The target is C-factor-like, from Tetrapoda.

Target sequence: MSGEGGSLSAGWKRPALPCPALSLPRLKAFTCCCRVGDGRAPSTDTMAAAQVGSVLVTGSNRGIGLELVKRFLGKPNPPQWVFAACRDPEGPRAQELRSLAAKHPSLALVQLETTNEESIRAAARKVEGCLGGSGLNLLINNAGIMRPCTLDSATAQEMLEVYATNLVGPMLVTKAFLPLLRKAAQESHQKAMCCAKAAIVNMSTVLASIEKTPETYFFVPVISYRCSKAALNMLTKLQSMGYKEEGILCTALHPGWVKTELGSDQADLTVEESVNGIMKVLCSLSEKQHGVLVTWEGKTLPW

Starting minibinder sequence: MDDDDDDDDDDELFNELMKIAVEEFRKYLRRKGVSKDNPFSQMSDEELREFLFKEMKRILNDPFDV

Structure prediction before any mutation:
């Protein structure tokens, strides 16, 4: 960074930092609004879309992660590889994944503790072995935790615990799989950014939007979760800057909220609706969503 | 630490979230000096929990409809 006053959005001299003179997302949104028909990324449902060859989903033994695995396996032309990563693929909580793996040769279960560097390295080696010289096209960082807490009740221990899982985990996992993502980008015939080429999707939340916080603050008391996911939003932006020249698409995704009623036995219907939207969004991701927070319906949220 | 996937644990987590949300909203109403005649002041804890749950769903599932 130059350190000269008045050259950044803040307008005044700052300590020298490695800071790009990047256009703000607001400027891009303004231009986009004026020129295009402004759906989301172009729909590929009516055209032959390039297929995602391989995908890894963390936190895949339940909820959104499990439904994502099911939806990739259920595509008319499924990926050659679906890697379902979870902490204990041999444990009782992964029984449904094991049942799916018995029926789907493309499904590989991968042991992955996202905060354990040795576990992450082992997972990357296993995935590389399965890919047999091919790259990994799509990494979905879905694993995360949430703890109810307020400004008054938050503790340092809880903040660090949630931060480790929701930010540091995705950072470490991405770093370990980056050689495989790079290989996929280099091998791809796709010139444009898309999930069929190489992409990182970080599962985030509208609750992490700083701009939307006044609208959400009083209804959802999860201070540590919000802070951790805001940091994940920043990581996503940094990844989008750092990997741009390599053709690796980086986006943050808000999946919506999947529990339909308090104590209801029908909560899974919401998971299916969310993931139906997410699958459509993944299919249509492009440069327009690079370094952006998008919803399960394909709309852009502010940071 | 947890891919915590026990349905009972998720329900306990959500119940704690809603309890805290009710408490924080009542603190907010008191700080704003909202009168006892205001409809929110007259709600039971269960009624307020239902209201806050509906708002939470709306915010998370349709963040542009605020």
């Amino acid at each position: 960074m130059s350190g000269e006053g008045g050259s950044l959005s803040a307008g005044w001299k700052r300590p020298a930092l490695p800071c790009p003179a990047l256009s703000l997302p607001r400027l891009k949104a303004f231009t986009c609004c004026c020129r295009v028909g402004d759906g989301r990324a172009p729909s590929t449902d009516t055209m032959a879309a390039a297929q995602v060859g391989s995908v890894l989903v963390t936190g895949s033994n339940r909820g959104i992660g499990l439904e994502l695995v099911k939806r990739f396996l259920g595509k008319p032309n499924p990926p050659q590889w679906v890697f379902a990563a979870c902490r204990d693929p041999e444990g009782p909580r992964a029984q449904e994944l094991r049942s799916l793996a018995a029926k789907h040769p493309s499904l590989a279960l991968v042991q992955l503790e996202t905060t354990n560097e040795e576990s992450i390295r082992a997972a990357a080696r296993k995935v590389e072995g399965c890919l047999g010289g091919s790259g990994l096209n799509l990494l979905i960082n879905n694993a995360g935790i949430m703890r109810p807490c307020t400004l008054d009740s938050a503790t340092a221990q809880e903040m660090l615990e949630v931060y480790a899982t929701n930010l540091v985990g995705p950072m470490l996992v991405t770093k370990a799989f980056l050689p495989l993502l790079r290989k996929a980008a280099q091998e791809s015939h796709q010139k444009a950014m898309c999930c069929a080429k190489a992409a990182i999707v970080n599962m985030s939340t509208v609750l992490a939007s700083i701009e939307k916080t006044p609208e959400t603050y009083f209804f959802v008391p999860v201070i540590s979760y919000r802070c951790s996911k805001a940091a994940l939003n920043m990581l996503t932006k940094l990844q989008s800057m750092g990997y741009k020249e390599e053709g690796i698409l980086c986006t943050a995704l808000h999946p919506g909220w999947v529990k339909t009623e308090l104590g209801s036995d029908q909560a899974d219907l919401t998971v299916e609706e969310s993931v139906n939207g997410i699958m459509k969004v993944l299919c249509s991701l492009s440069e327009k969503q690079h370094g952006v927070l998008v919803t399960w319906e394909g709309k852009t949220l502010p940071w | 630490m947890d891919d915590d996937d026990d349905d009972d644990d998720d329900d306990e987590l959500f119940n704690e979230l809603m309890k805290i949300a009710v408490e924080e909203f009542r603190k907010y109403l008191r700080r704003k000096g909202v009168s006892k005649d205001n409809p929110f002041s007259q709600m039971s804890d269960e009624e307020l929990r239902e209201f806050l749950f509906k708002e939470m769903k709306r915010i998370l599932n349709d963040p542009f409809d605020v």

All structures and binding effects described here are computed, and none has been measured.

## Trial 1: positions 16 and 60

The starting design is the first baseline. The binder substitutions are E to K at position 16 and L to F at position 60. E16 rests against target P148, while L60 contacts target L207 and W257 and makes a backbone hydrogen bond to target H254.

The pair makes predicted binding essentially no different, and the baseline stays. F60 also reaches target V220 and G256, and K16 keeps target P148. Contacts lost from the binder's acidic N-terminal loop may offset the added packing.

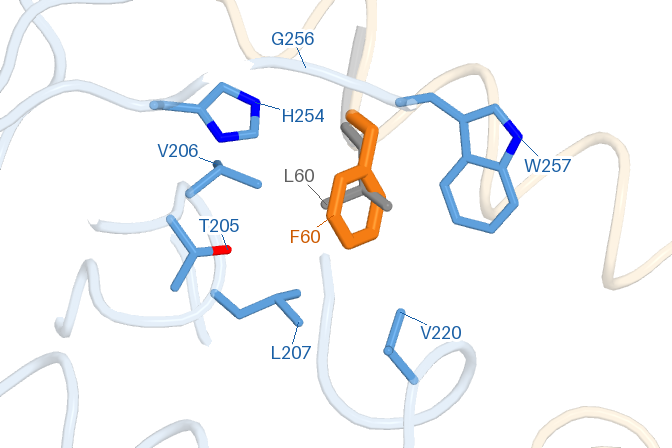
L to F at position 60 near target L207, H254 and W257, with the old side chain gray, the new one orange and target residues blue. Each close-up shows one of several predicted models, with close polar atoms joined by dashes; some don't hold up in repeat predictions, and the text doesn't count them.

## Trial 2: positions 5, 20, 53 and 56

This trial changes D to N at position 5, I to Y at 20, F to Q at 53 and M to Y at 56. Originally, D5 hydrogen-bonds to target N61, I20 touches target P148 and P221, F53 target W257 and E261, and M56 target V220.

This variant's modelled binding is far weaker than the baseline's. No reliable binding arrangement emerges. The tyrosines may crowd closely packed sites, but no single substitution can be blamed.

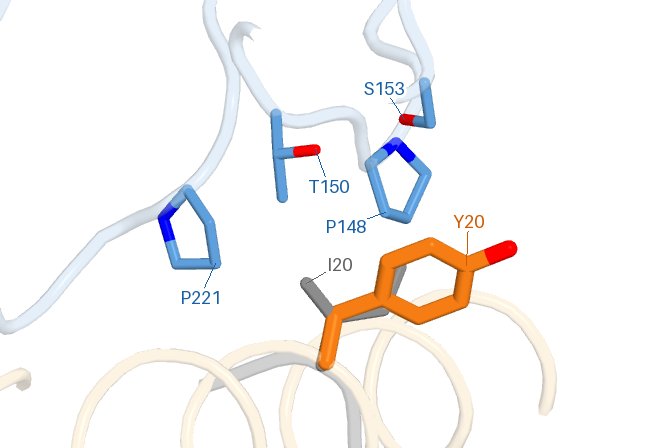
I to Y at position 20, overlaid on the baseline complex near target P148 and P221.

## Trial 3: positions 16 and 55

The substitutions are E to R at position 16, beside target P148, and E to D at position 55, against target F219.

Together they are a setback for predicted binding. R16 keeps its contact, but D55 only grazes target F219, and binder F53 leaves target W257. Aspartate may be too short to lie along the F219 ring.

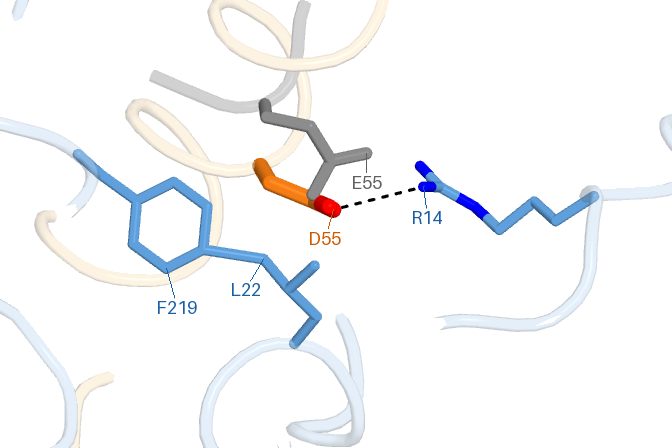
E to D at position 55, with target R14, L22 and F219.

## Trial 4: positions 4, 16, 28 and 53

The binder changes D to N at position 4, E to R at 16, Y to F at 28 and F to L at 53. In order, the old residues contact target R62 (by a backbone hydrogen bond), P148, F218, and both W257 and E261.

These substitutions leave expected binding about the same. R16 and F28 keep their partners, N4 loses its bond, and L53 has no lasting contact. The ring at 53 appears dispensable here, and tolerance of R16 points tentatively to D55 as the problem in trial 3.

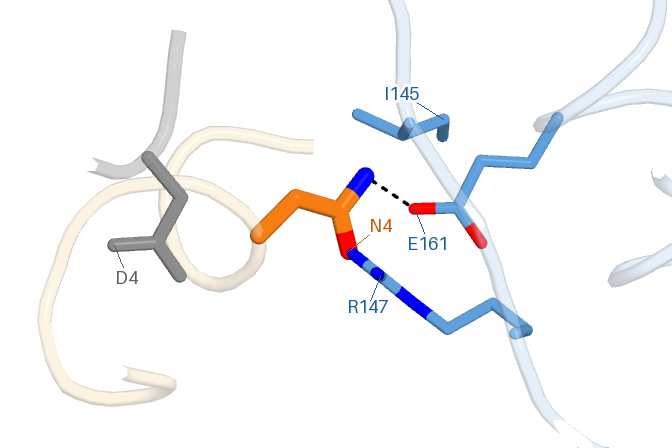
D to N at position 4, with target I145, R147 and E161.

## Trial 5: positions 5 and 55

The trial makes D to E at position 5, which contacts target N61 and R93, and E to Q at position 55, which lies along target F219.

Predicted binding is on par with the baseline. E5 only brushes target R87, while Q55 stays against target F219. Glutamine keeps glutamate's length, suggesting that reach matters more than charge at 55.

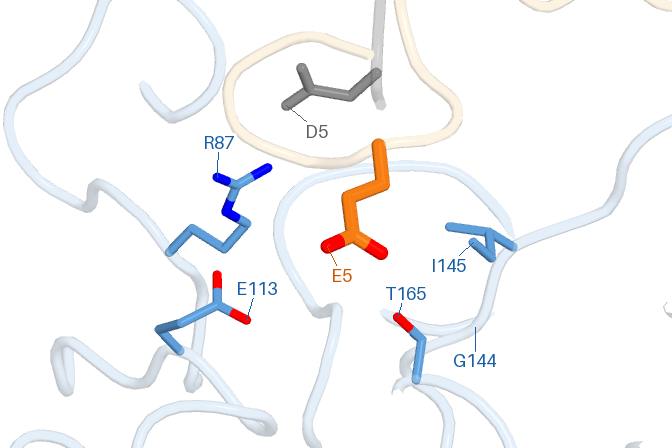
D to E at position 5, with target R87, G144 and I145.

## Trial 6: positions 20 and 24

The substitutions are I to S at position 20, which covers target P148 and P221, and E to M at position 24, which meets target T150.

The pair is unfavorable for computed binding. M24 reaches target Y217, F218 and P221, but S20 nearly loses both prolines, and binder L13 leaves target M146 and P148. Small, polar serine probably covers the nonpolar proline rings poorly.

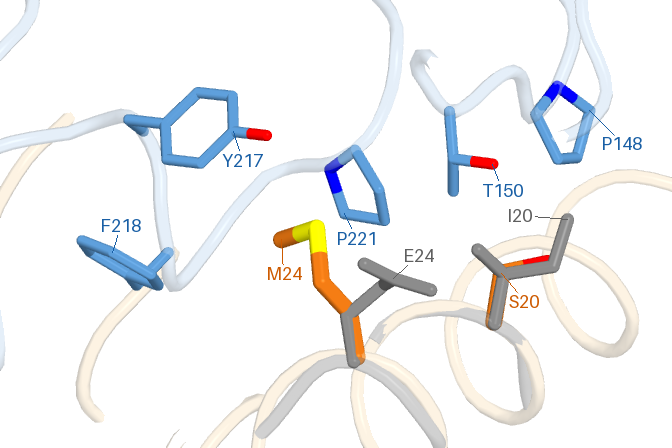
I to S at position 20 and E to M at 24, with target P148, Y217, F218 and P221.

## Trial 7: positions 13, 17, 28 and 59

The changes are L to I at position 13, L to A at 17, Y to N at 28 and I to M at 59. L13 touches target M146 and P148, L17 target P148 and P221, Y28 target F218, and I59 target T216 and F219.

The set weakens predicted binding. N28 keeps its partner, but I13, A17 and M59 lose target M146, P221 and T216, respectively. Thinner packing across both binder helices is a plausible cause.

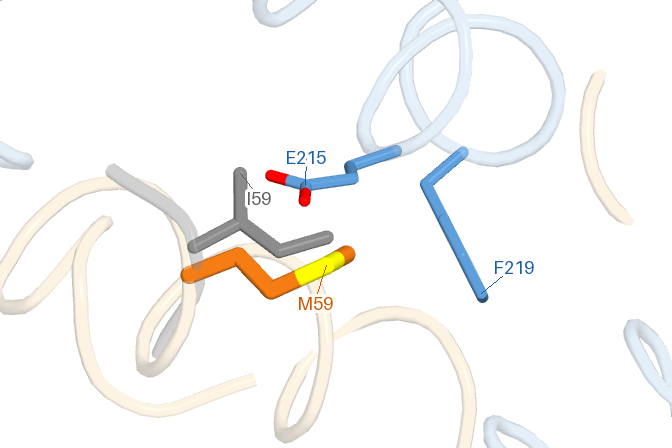
I to M at position 59, with target E215 and F219.

## Trial 8: positions 3, 24, 49 and 61

This variant carries D to S at position 3, E to Q at 24, R to Y at 49 and N to S at 61. D3 skims target R87 and R93, E24 meets target T150, and R49 has no persistent partner. N61 lies against target W257 and hydrogen-bonds to its backbone.

Its modelled binding is weaker than the baseline's. S3 and Y49 make marginal contacts, and Q24 hydrogen-bonds to the target Y217 backbone. S61 trades target W257 for a backbone bond to target W296, and binder F14 also leaves W257. Uncovering this tryptophan may outweigh the new bonds.

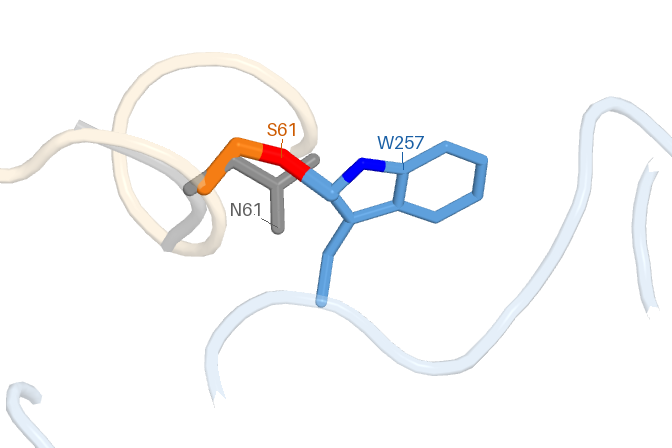
N to S at position 61, with target W257.

## Trial 9: positions 14, 16, 61 and 64

The substitutions are F to Y at position 14, E to Y at 16, N to Y at 61 and F to V at 64. F14 and N61 both contact target W257, E16 meets target P148, and F64 spans target T295 and K299 to L301.

The combination is a large setback for predicted binding. The model finds no dependable placement for the binder. Disturbing two partners of target W257 could be responsible, though the individual effects are unresolved.

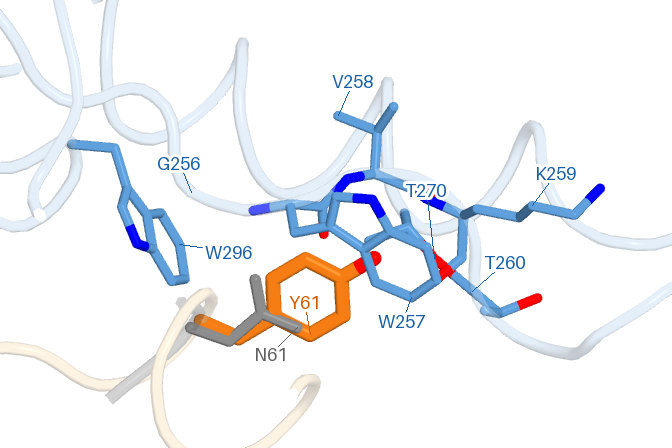
N to Y at position 61, overlaid on the baseline complex near target G256, W257 and W296.

## Trial 10: positions 24 and 28

The trial changes E to H at position 24, next to target T150, and Y to E at position 28, next to target F218.

The pair strengthens predicted binding and becomes the baseline. H24 keeps target T150, adds Y217, F218 and P221, and hydrogen-bonds to the Y217 backbone. E28 hydrogen-bonds to target Y217 and retains F218. The binder settles differently, with its F25 meeting target F219 and its K27 forming a salt bridge to target D152. Histidine may help by combining the packing of M24 with the hydrogen bond of Q24, although neither substitution is tested alone.

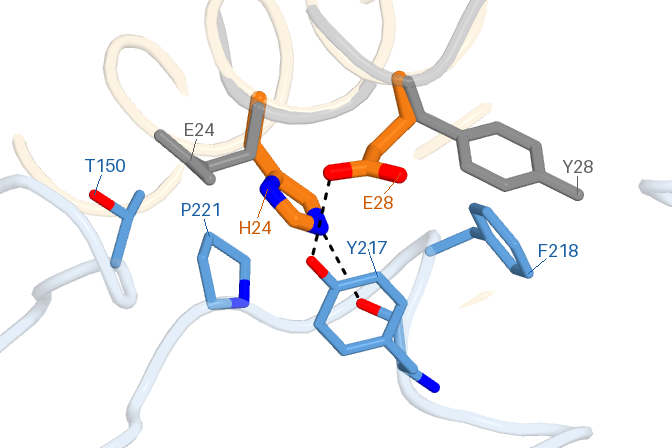
E to H at position 24 and Y to E at 28, with target T150, Y217, F218 and P221.

## Trial 11: positions 2, 6, 40 and 60

The changes are D to I at position 2, D to E at 6, F to L at 40 and L to F at 60. In this baseline, D2 and D6 lightly touch the target's arginine-rich patch, F40 lies along target P15 to P18, and L60 contacts target L207, H254 and W257.

Expected binding matches the baseline, which is retained. E6 forms a salt bridge with target R87 and F60 adds target V206 and G256, while I2 and L40 make no stable contacts. Gains and losses may cancel.

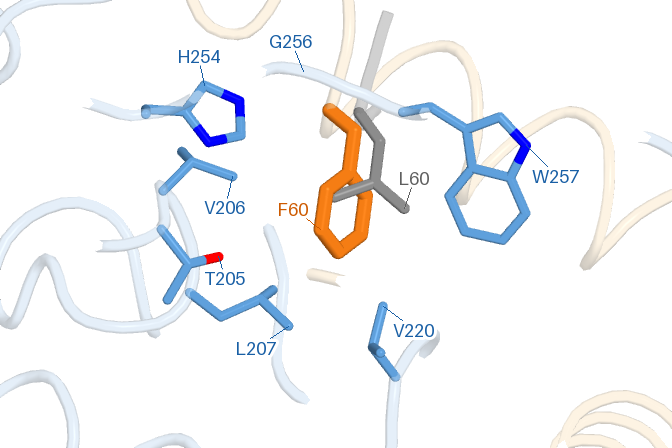
L to F at position 60, with target V206, L207, H254 and W257.

## Trial 12: positions 11 and 64

The substitutions are D to E at position 11, which forms a salt bridge with target K259, and F to E at position 64, whose backbone now hydrogen-bonds to target K212.

They are neutral for predicted binding and are not kept. E11 loses the bridge, and E64 rests against target K299. Neither that bridge nor the ring at 64 appears essential.

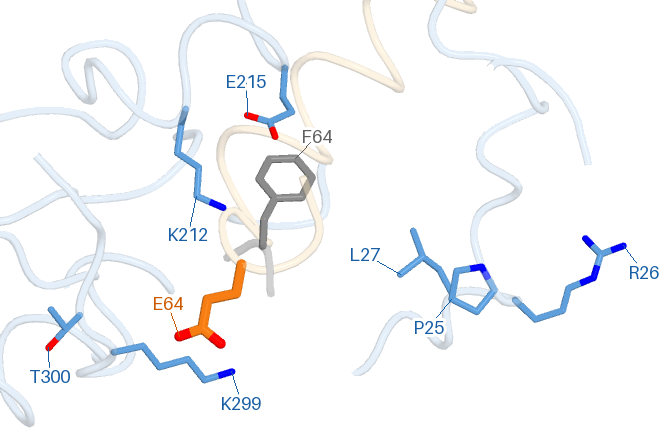
F to E at position 64, with target K212, K299 and T300.

## Trial 13: positions 8, 10, 20 and 60

The binder changes D to K at position 8, D to P at 10, I to V at 20 and L to F at 60. D8 forms a salt bridge with target R93, and D10 grazes target R62 and K259. I20 covers target P148 and P221, and L60 contacts target L207, H254 and W257.

These substitutions make computed binding stronger, and all four enter the baseline. P10 lies against target R62, V20 keeps both prolines, and F60 adds target V206 and G256. K8 contacts target R147 despite their like charges. Binder M1 gains target M146 and Y225, and binder D5 makes a backbone bond to target R87. Proline may help position the N-terminal loop at the start of the first helix. F60 appeared in two neutral trials, so it cannot be credited alone.

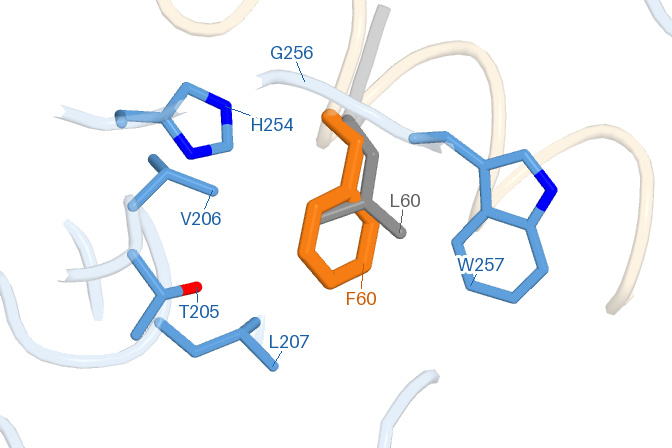
L to F at position 60, with target V206, L207, G256 and W257.

## Trial 14: positions 10, 13, 28 and 40

This trial makes P to Y at position 10, L to F at 13, E to V at 28 and F to V at 40. P10 contacts target R62, L13 skims target M146 to P148, E28 hydrogen-bonds to target Y217, and F40 no longer has a regular partner.

The variant's predicted binding is weaker than the baseline's. Y10 moves to target K259, F13 sits more firmly on its neighbors, and V40 stays unengaged. V28 keeps target F218 but cannot hydrogen-bond to Y217. That loss may contribute, along with removal of the proline.

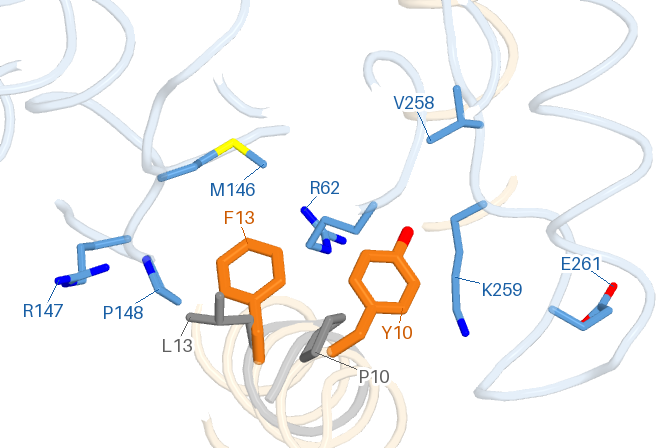
P to Y at position 10 and L to F at 13, with target R62, M146, P148 and K259.

## Trial 15: positions 4 and 53

The substitutions are D to N at position 4, beside target G59, and F to Y at position 53, against target W257.

The pair is a neutral change for modelled binding and is not kept. N4 retains its contact, while Y53 only brushes target K259. The contacts that binder M1 and D5 gained in trial 13 disappear, so they are probably not essential.

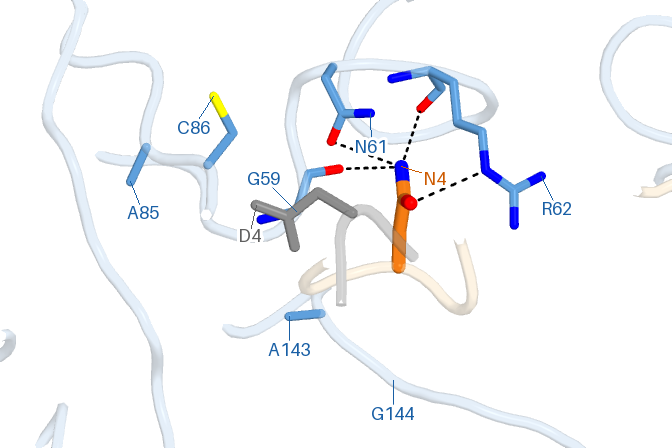
D to N at position 4, with target G59, N61 and R62.

## Trial 16: positions 8, 21, 53 and 61

The changes are K to P at position 8, A to L at 21, F to E at 53 and N to S at 61. K8 touches target R147 and A21 target P221. F53 and N61 both contact target W257, with N61 also bonding to its backbone.

The set makes predicted binding far weaker. P8 nearly loses its contact, L21 adds target V220, and E53 forms a salt bridge with target K259. Both E53 and S61 leave target W257, which may explain the decline even though binder M56 now reaches it.

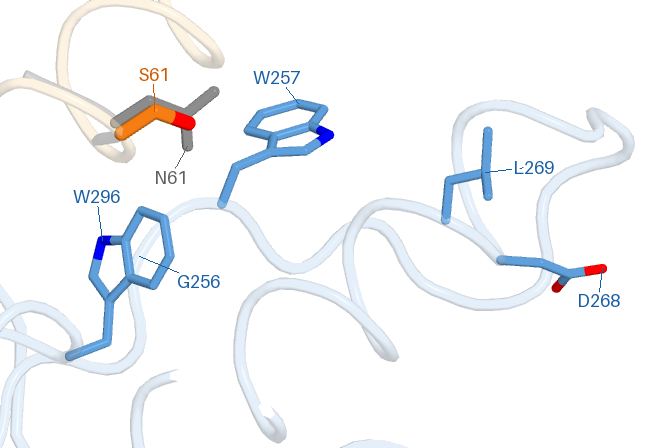
N to S at position 61, with target W257, L269 and W296.

## The resulting design

The best design comes from trial 13 and is predicted to bind far better than the start, with a confidently modelled interface. It carries K8, P10, V20, H24, E28 and F60.

Final sequence: MDDDDDDKDPDELFNELMKVAVEHFRKELRRKGVSKDNPFSQMSDEELREFLFKEMKRIFNDPFDV

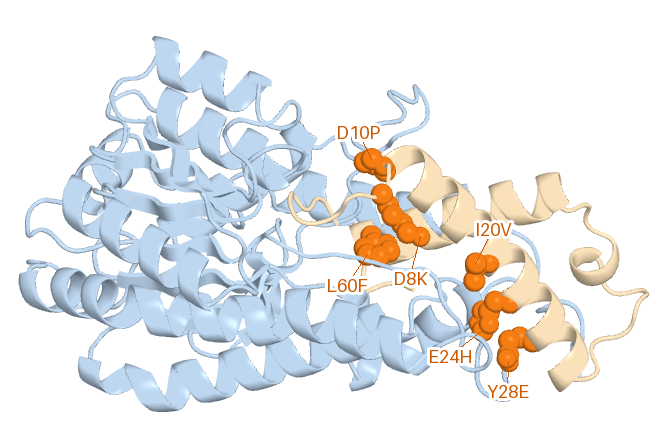
The final complex, with the target pale blue, the binder pale orange and side chains that differ from the start as orange spheres.

## What the predictions favor

Because substitutions were made in groups, these preferences are inferences. On the binder's first helix, the predictions favor leucine at 17 and a compact nonpolar residue, valine or isoleucine, at 20, over target P148 and P221. Binder H24 and E28 suit target Y217 and F218 by combining packing with hydrogen bonds.

On the second helix, target F219 appears to prefer glutamate or glutamine at binder position 55 and isoleucine at 59. Leucine or phenylalanine fits at 60, between target L207 and W257. Asparagine is favored at 61, where it bonds to the target W257 backbone, and every variant replacing it has weaker predicted binding. The acidic N-terminal loop complements the target's arginines, but several of its individual contacts appear dispensable.

The predictions argue against serine or tyrosine at binder position 20, aspartate at 55, glutamine or glutamate at 53, and trading coverage of target W257 for an extra salt bridge.